Interviewer: The target is a MobA-like NTP transferase domain-containing protein from Halanaerobiales.

Its sequence is: MTVDVLILAGAPNKGALKKITPEEHEALIKIKDMPMVEYVIKAVNRATHTGKVVVVGPREQLEEYVNEKIDLIVDSGDSLVENIQKGFEVLDTSNLVLLMTSDIPLITEDVIDEFILSCNNEEADIYYPIIPKEKNKAKYPNVKRTYVHLVEGTFTGGNMVLIKPTVLQNSIDLLRKAVLWRKKPWKLSQILGMKFIFKFLMGNLSIEEIQERVKEITGYKGVGMITEHPEIGFDVDKPSDLKLMRDKYIL

The starting design, an 87-residue minibinder, is: MSEEERRFLRAIYMQALRKLQELERLEEDGDDGDEDARKKRRRLKKPLRRLLKRTWAALYGGVNADDLFDDDDDDDDDDDFFDFFFR

Co-folded model of the target and the binder:
């Protein structure tokens, strides 16, 4: 099984990292003289179950600063949703696509290939990786992450997803609302329901219940994939993350 | 704070209160002999009390409703509901 890859590299450098980096886009922030996105592209190029590689981001700077092979670069637009649409249009496939962020520089080809292969065991439209807190703390004990408490345990989310483009096409308005309302639980309850939100807040929501709710709302089957590999979710978001990459984890 | 946000917080508070009262009633009736059921009920009380405290503070204490999604760990992260999916 081989899947095409879409890497999202268009996020502007406007948050906490702007205080300590000069680059205008997060993907271009350098770690050991390489742009951060290039570590992700390198892993994708070395993986054996990946096909065409499309990057959506600042095209001219990506062409200038990234040495790894990219099959096509698309200029980023004004929003995350627009950038995903642009990438899927260029890939022009009905098959699963590996959608990745550009800020997971510890990702490796073996982790990518293992994730793709683990998804073969169940037919679904969306495969989303989640990482147990225990695995994250065991490998990266000095790193703070956002965790969600579910019935099965405590997890952090990954920064990639295996997804059919038709899911986006038929759920575009829902995706826009989810992005817009991500910090507004009173609005999210209109989509998910108060019972769902209450169970989530109590830590009494199961993975199966989440999967069922996704199916109810979108009409598509989603699977939460428990992975042993914290690199999938170790994104560089704040200065402490970047310092750990530069000083400890990337040689 | 909007009326929509206030209604949401009140609904969460009232549901947490009703559930806590139900658990206390079942504990007072204490006749089930099922130790696993007692442990499960006990485990639910702490999150319910925390939720009551946080929703009350949001409604009357000038804190943000976003804080309902905060992890109790020593994280400085800006947590939101979809942070889990869109990091």
């Amino acid at each position: 099984m081989t899947v095409d890859v879409l890497i999202l590299a268009g996020a502007p450098n406007k948050g906490a990292l702007k205080k300590i980096t000069p680059e205008e886009h997060e993907a271009l922030i350098k770690i050991k003289d390489m742009p951060m996105v290039e570590y992700v592209i390198k892993a994708v190029n070395r993986a054996t179950h990946t096909g065409k590689v499309v990057v959506v981001g600042p095209r001219e700077q990506l062409e200038e600063y990234v040495n790894e092979k990219i099959d096509l670069i698309v200029d980023s637009g004004d929003s995350l949703v627009e950038n995903i649409q642009k990438g899927f249009e260029v890939l022009d496939t009905s098959n699963l696509v590996l959608l990745m962020t550009s800020d997971i520089p510890l990702i490796t080809e073996d982790v990518i290939d293992e994730f793709i292969l683990s998804c073969n065991n169940e037919e679904a439209d969306i495969y989303y990786p989640i990482i147990p807190k225990e695995k994250n703390k065991a490998k990266y004990p000095n790193v703070k992450r956002t965790y969600v408490h579910l019935v099965e345990g405590t997890f952090t989310g990954g920064n990639m997803v295996l997804i059919k483009p038709t899911v986006l096409q038929n759920s575009i308005d829902l995706l826009r609302k989810a992005v817009l309302w991500r910090k507004k639980p009173w609005k999210l309850s209109q989509i998910l329901g108060m019972k769902f939100i209450f169970k989530f807040l109590m830590g009494n929501l199961s993975i199966e219940e989440i999967q069922e709710r996704v199916k109810e709302i979108t009409g598509y089957k989603g699977v939460g994939m428990i992975t042993e590999h914290p690199e999938i979710g170790f994104d560089v978001d704040k200065p402490s993350d970047l310092k750990l990459m530069r000083d400890k984890y990337i040689l | 704070m909007s009326e929509e946000e206030r209604r949401f917080l009140r609904a969460i508070y009232m549901q947490a209160l009703r559930k806590l009262q139900e658990l206390e009633r079942l504990e007072e009736d204490g006749d089930d002999g099922d130790e696993d059921a007692r442990k499960k009920r006990r485990r639910l009380k702490k999150p319910l009390r925390r939720l009551l405290k946080r929703t009350w503070a949001a409604l009357y204490g000038g804190v943000n409703a976003d804080d309902l999604f905060d992890d109790d760990d020593d994280d400085d992260d800006d947590d939101d509901f979809f942070d889990f999916f869109f990091r």

Where does it sit on the target?

Designer: Its three helices gather around a largely hydrophobic helical patch that includes target P185, W186, M194, F198, L201 and M202. Its tail, rich in aspartate and phenylalanine, reaches neighboring strands and loops. All the structures and binding effects discussed here are computed, and none is measured.

Interviewer: Each trial is compared with the baseline, the best design so far. What happens with A11G, D79E and F84W?

Designer: Predicted affinity falls sharply, so the starting design remains the baseline. Binder A11 and D79 only graze the target, while F84 lies against target Y128, I130, V148, T156 and G157. The variant cannot be placed reliably. Glycine may loosen helix 1, or tryptophan may be too large for that surface, but their effects cannot be separated.

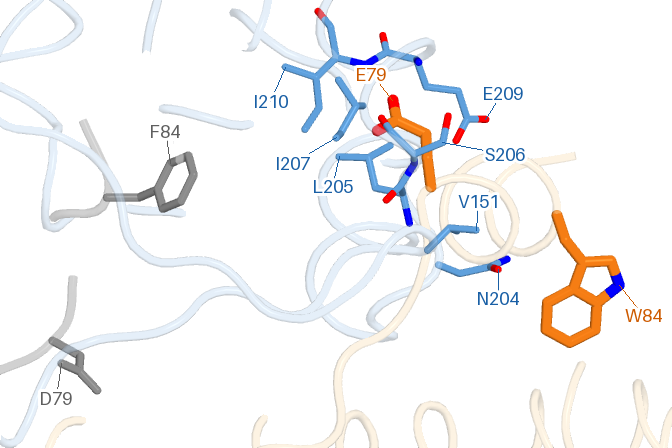
F84W and D79E are overlaid on the earlier pose, with old side chains gray, new ones orange, and target residues, including V151, N204 and I207, blue. The close-ups each come from a single predicted structure, whose polar contacts are dashed; only those that persist from model to model count as bonds in the text.

Interviewer: What about A16I, in helix 1?

Designer: It is expected to be a much weaker binder and is dropped. The alanine rests against target F198, and with isoleucine no dependable binding arrangement emerges. A bulky, branched side chain probably does not fit where the helix comes so close.

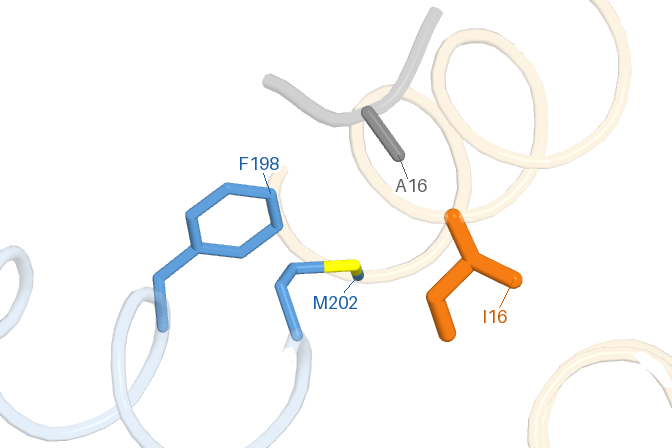
A16I is shown with target F198 and M202.

Interviewer: And I12M, in the same helix?

Designer: Predicted affinity is about unchanged, so isoleucine stays. Methionine keeps the contact with target M194 and trades target L201 for F198. Meanwhile, binder F81 picks up target L201, and binder F84 stops packing against target Y128. Either hydrophobic side chain seems able to serve here.

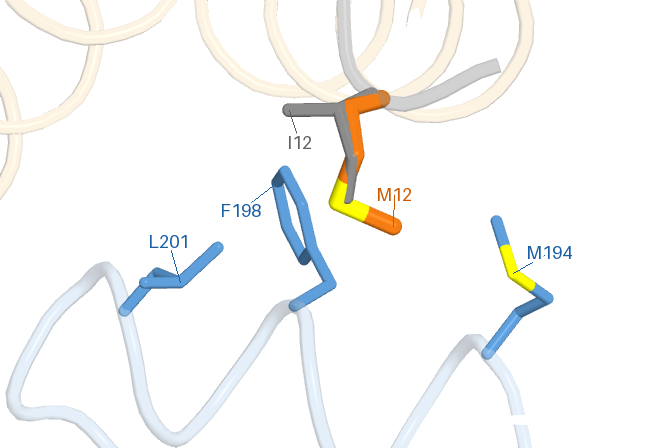
I12M appears beside target M194, F198 and L201.

Interviewer: How do E4L, D80K and R87G fare together?

Designer: They underperform in silico and are not kept. In the baseline, binder E4, D80 and R87 form salt bridges with target K187, R182 and D235, respectively. The mutations remove or reverse those binder charges, and the variant's placement becomes uncertain. Lost charge pairing is a plausible cause, though no single mutation can be blamed.

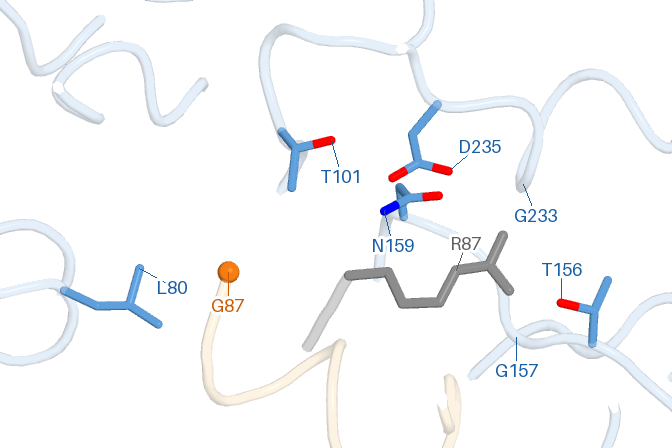
R87G is overlaid on the earlier pose near target residues including L80, N159 and D235.

Interviewer: What does E4K do alone?

Designer: Predicted affinity decreases steeply, and glutamate stays. Besides pairing with target K187, this helix 1 residue leans on target W186 and hydrogen-bonds to target Q190. With lysine there is no convincing complex, perhaps because it brings a positive charge toward another lysine.

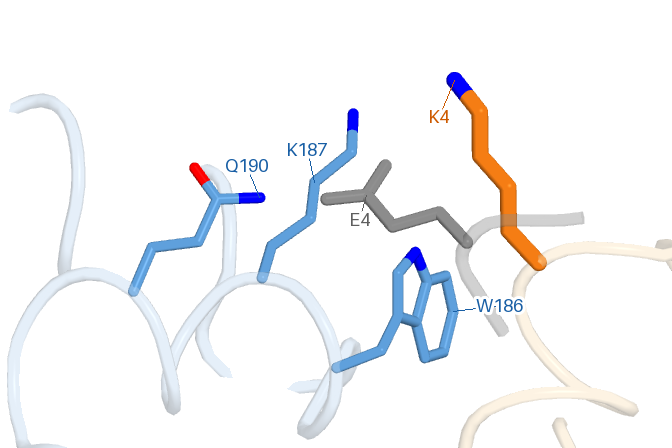
E4K is shown with target W186, K187 and Q190.

Interviewer: What comes of F8W, D78R and F82R?

Designer: Predicted affinity rises, and this becomes the baseline. In helix 1, W8 keeps the phenylalanine's contacts with target P185, W186 and M194, loses target I197, and hydrogen-bonds to target S189. Tryptophan offers both a broad ring and an NH donor, which may suit a hydrophobic patch with a polar edge.

In the binder's tail, R82 gives up target L188 but lies along target R182 and K183, hydrogen-bonding to the former's backbone. Binder R78 brushes target K144 and R145, where aspartate had no lasting contact, and binder D80 leaves target K183. The credit belongs to the mutations as a group.

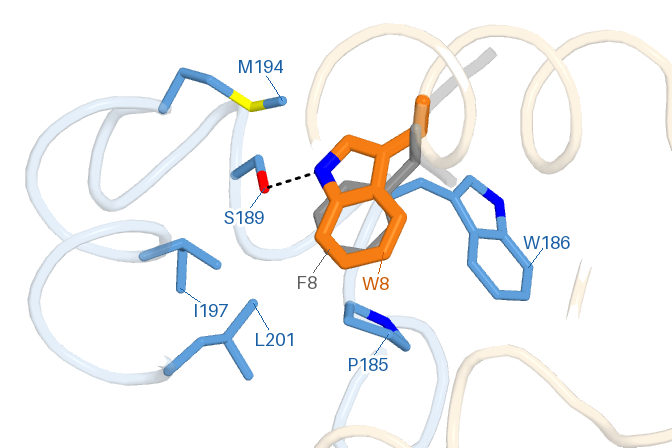
F8W is shown among target P185, W186, S189, M194, I197 and L201.

Interviewer: What about L48A, in helix 2?

Designer: It is computed to be favorable and is carried forward. Alanine touches target M202, as leucine did. Nearby, binder R43 gains hydrogen bonds to target N204 and the backbone of target G203, and binder L44 reaches target M202, although binder A16 loses target F198. The smaller side chain may let helix 2 settle more snugly.

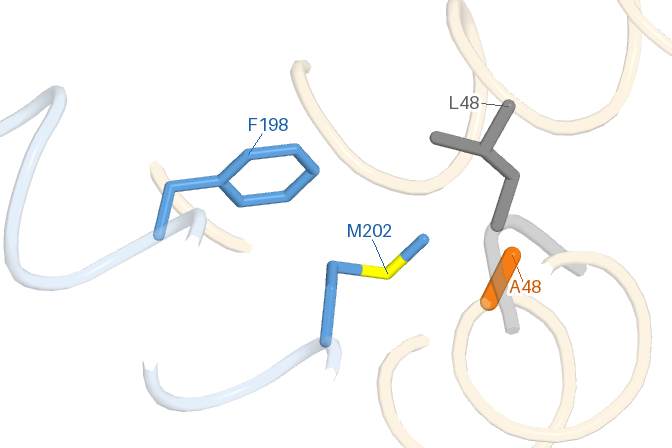
L48A appears with target F198 and M202.

Interviewer: How does F81I, in the tail, compare?

Designer: Predicted affinity falls, so the baseline stands. The phenylalanine nestles against target L188, I197 and F200, whereas isoleucine finds no consistent partner. The binder also shifts, and its R43 and L44 lose their contacts with target G203 and M202, respectively. The cost could come from that wider rearrangement as much as from the missing ring.

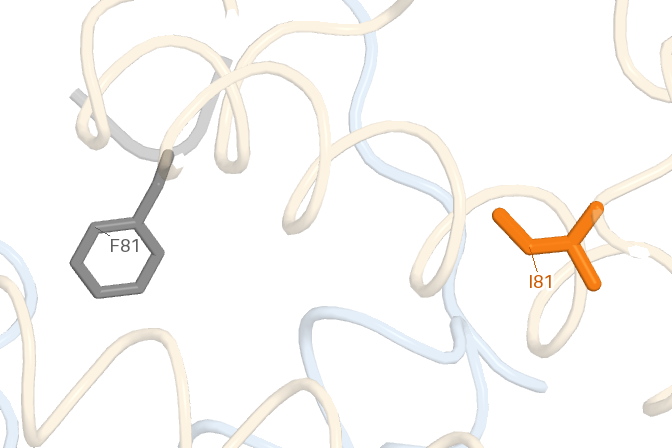
F81I is shown with the old binder overlaid on the new pose and no target residue near enough to draw.

Interviewer: And F69M, in helix 3?

Designer: It underperforms badly in silico and is discarded. Binder F69 sits against target P185, F200 and L201, and the methionine variant has no trustworthy pose. Methionine is hydrophobic too, so the ring's flat, rigid shape probably matters.

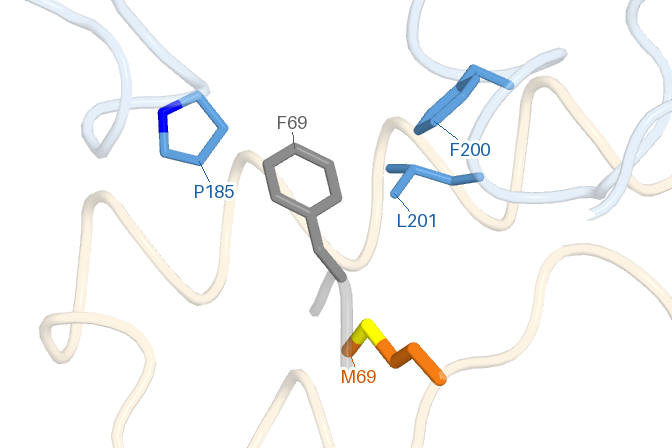
F69M is overlaid on the earlier pose beside target P185, F200 and L201.

Interviewer: What happens with L44Q?

Designer: Predicted affinity decreases greatly, so leucine is retained. From helix 2, it contacts target M202 and N204, while glutamine leaves the binder's position unresolved. A polar amide is presumably a poor substitute for leucine against the target's methionine.

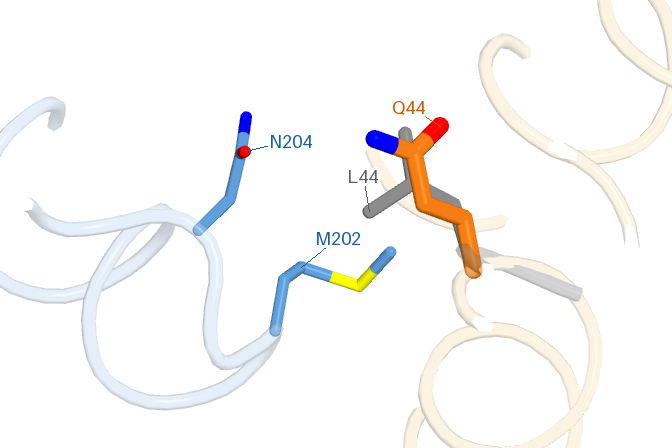
L44Q is shown beside target M202 and N204.

Interviewer: What happens with Q15M?

Designer: The variant is expected to be a stronger binder and becomes the baseline. On helix 1, methionine keeps glutamine's contact with target F198 and adds target M194. A flexible, nonpolar chain likely matches these greasy neighbors better. The hydrogen bond from binder R82 to the backbone of target R182, which comes and goes between models, also reappears.

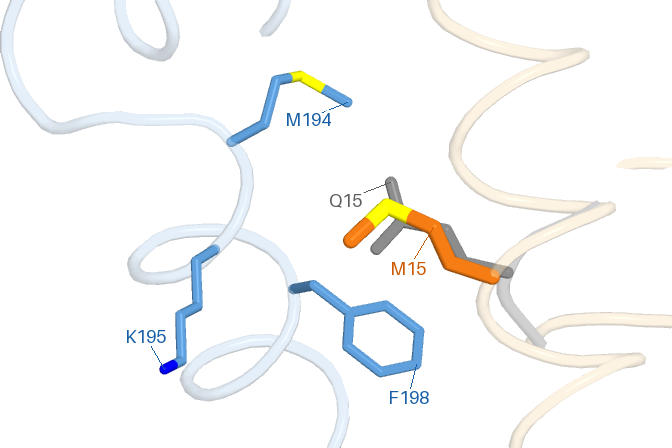
Q15M appears with target M194, K195 and F198.

Interviewer: How about R87M, at the tip of the tail?

Designer: Predicted affinity holds roughly level, and the mutation is not adopted. In this baseline, the arginine only skims target L80, N159 and D235. Methionine lies against target Y128 instead, the binder shifts, and its R50 loses a hydrogen bond to the backbone of target L201. Gains and losses may cancel, or the tip may simply contribute little.

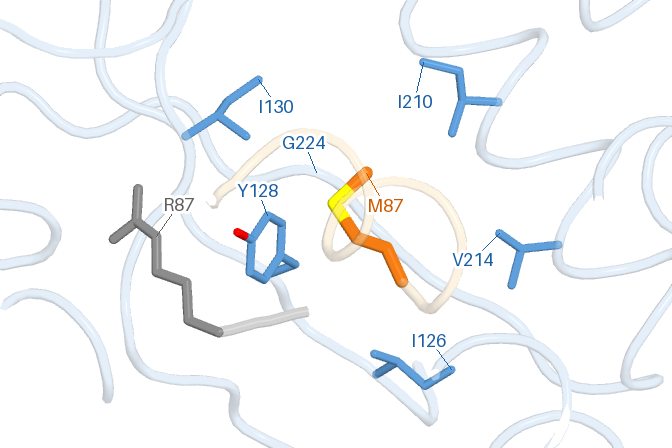
R87M is shown near target residues including I126, Y128 and I130, with the old binder overlaid on the new pose.

Interviewer: What do R43A, L44N and D76W do?

Designer: Together they are computed to be unfavorable, so none is kept. Binder A43 cannot make the arginine's hydrogen bonds to target G203 and N204. Binder N44 hydrogen-bonds to target N204 but gives up the leucine's packing against target M202. In the tail, W76 just grazes target H149, where aspartate lay against target K144. The pose moves, and binder D77 loses target R145. This fits the L44Q result, although the trial does not isolate that position.

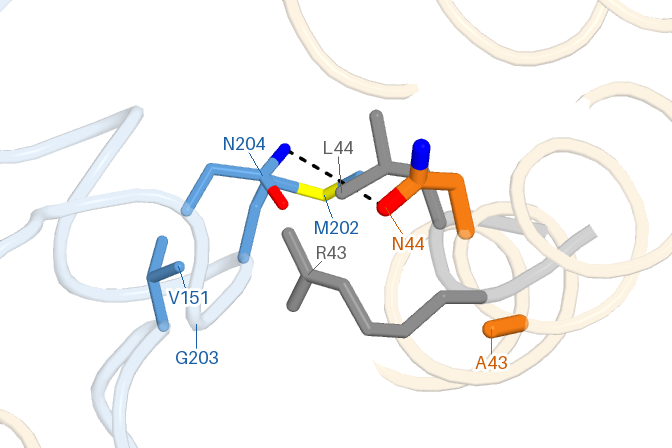
L44N and R43A are shown with target V151, M202, G203 and N204.

Interviewer: And A11E, P47A and A65I?

Designer: That combination outperforms the baseline in silico and replaces it. Binder E11 rests against target M194, which alanine hardly reached. Binder A47 keeps the contact with target M202, and binder I65 the one with target W186. Removing proline may steady helix 2, and isoleucine may cover more of the target's tryptophan, but neither idea is tested separately.

Binder W8 gains target I197 and a hydrogen bond to the backbone of target W186, while leaving target P185. Binder F69 also reaches target W186. Binder M15 loses target M194, and binder E4 loses its salt bridge to target K187, suggesting that this bridge is dispensable.

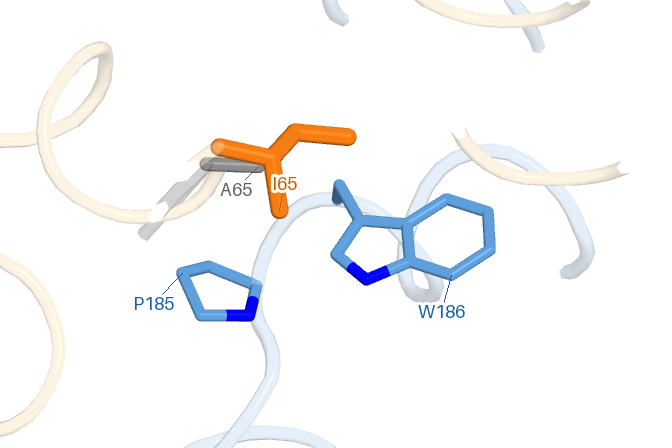
A65I appears beside target P185 and W186.

Interviewer: What is the result of E5V, A48F and F84I?

Designer: Predicted affinity falls a long way, and the baseline is unchanged. Before the mutations, binder E5 touches target W186, binder A48 touches target M202, and binder F84 covers target V148, T156 and G157. Afterward, no reliable complex is predicted. Crowding at binder position 48 would agree with the earlier benefit of shrinking it, but either of the other mutations could contribute.

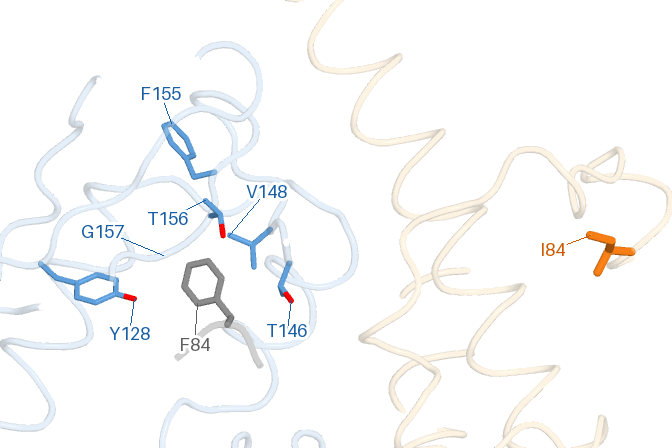
F84I is overlaid on the earlier pose among target residues including Y128, V148, T156 and G157.

Interviewer: How does F81K fare?

Designer: It is computed to be about neutral, so phenylalanine stays. The ring now contacts target P185, L188 and F200, whereas lysine merely brushes target T146, and binder D80 comes near the like-charged target D237. The contacts do not explain why this costs so little. Although F81I lowers predicted affinity on an earlier baseline, the ring does not appear essential.

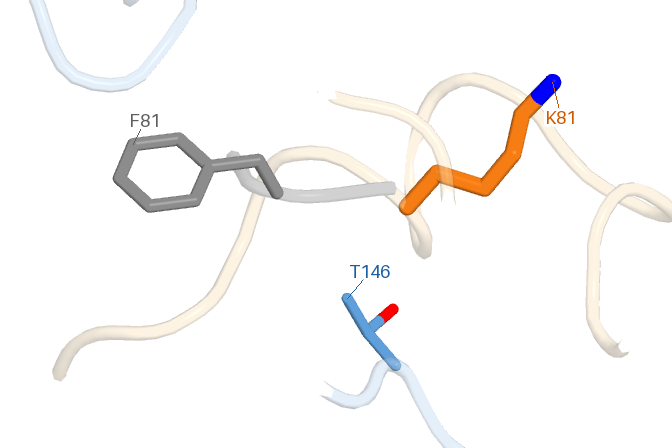
F81K is shown near target T146, with the old binder overlaid on the new pose.

Interviewer: Which design is best overall?

Designer: The one carrying F8W, A11E, Q15M, P47A, L48A, A65I, D78R and F82R. It is expected to be a far stronger binder than the start, and its interface is predicted with confidence.

Its sequence is: MSEEERRWLREIYMMALRKLQELERLEEDGDDGDEDARKKRRRLKKAARRLLKRTWAALYGGVNIDDLFDDDDDDDDRDDFRDFFFR

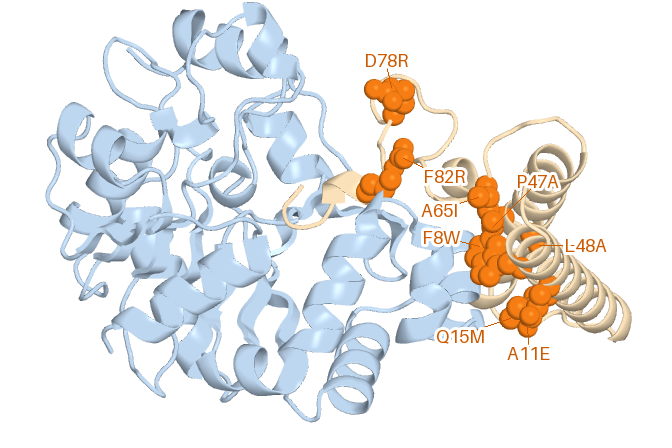
The whole final complex is shown with the target pale blue, the binder pale orange, and side chains that differ from the start as orange spheres.

Interviewer: So what does this target want from a binder?

Designer: The predictions favor well-fitted hydrophobic cover of the target surface from P185 to M202. On the binder, single mutations support an aromatic ring at 69, leucine at 44, methionine at 15, either isoleucine or methionine at 12, and small side chains at 16 and 48. Binder W8, E11, A47, I65 and R82 also contact the target, but their support comes only from combined mutations.

At the edges, the favored design has polar partners, with binder E4 bonding to target Q190 and binder R43 to the backbone of target G203. The tail is less clear-cut: binder F84 stays against the target's strands but is never tested alone, while positions 81 and 87 each tolerate a very different side chain. The predictions argue against lysine at binder position 4, bulk at 16 or 48, a polar amide at 44, and trading the ring at 69 for a flexible chain.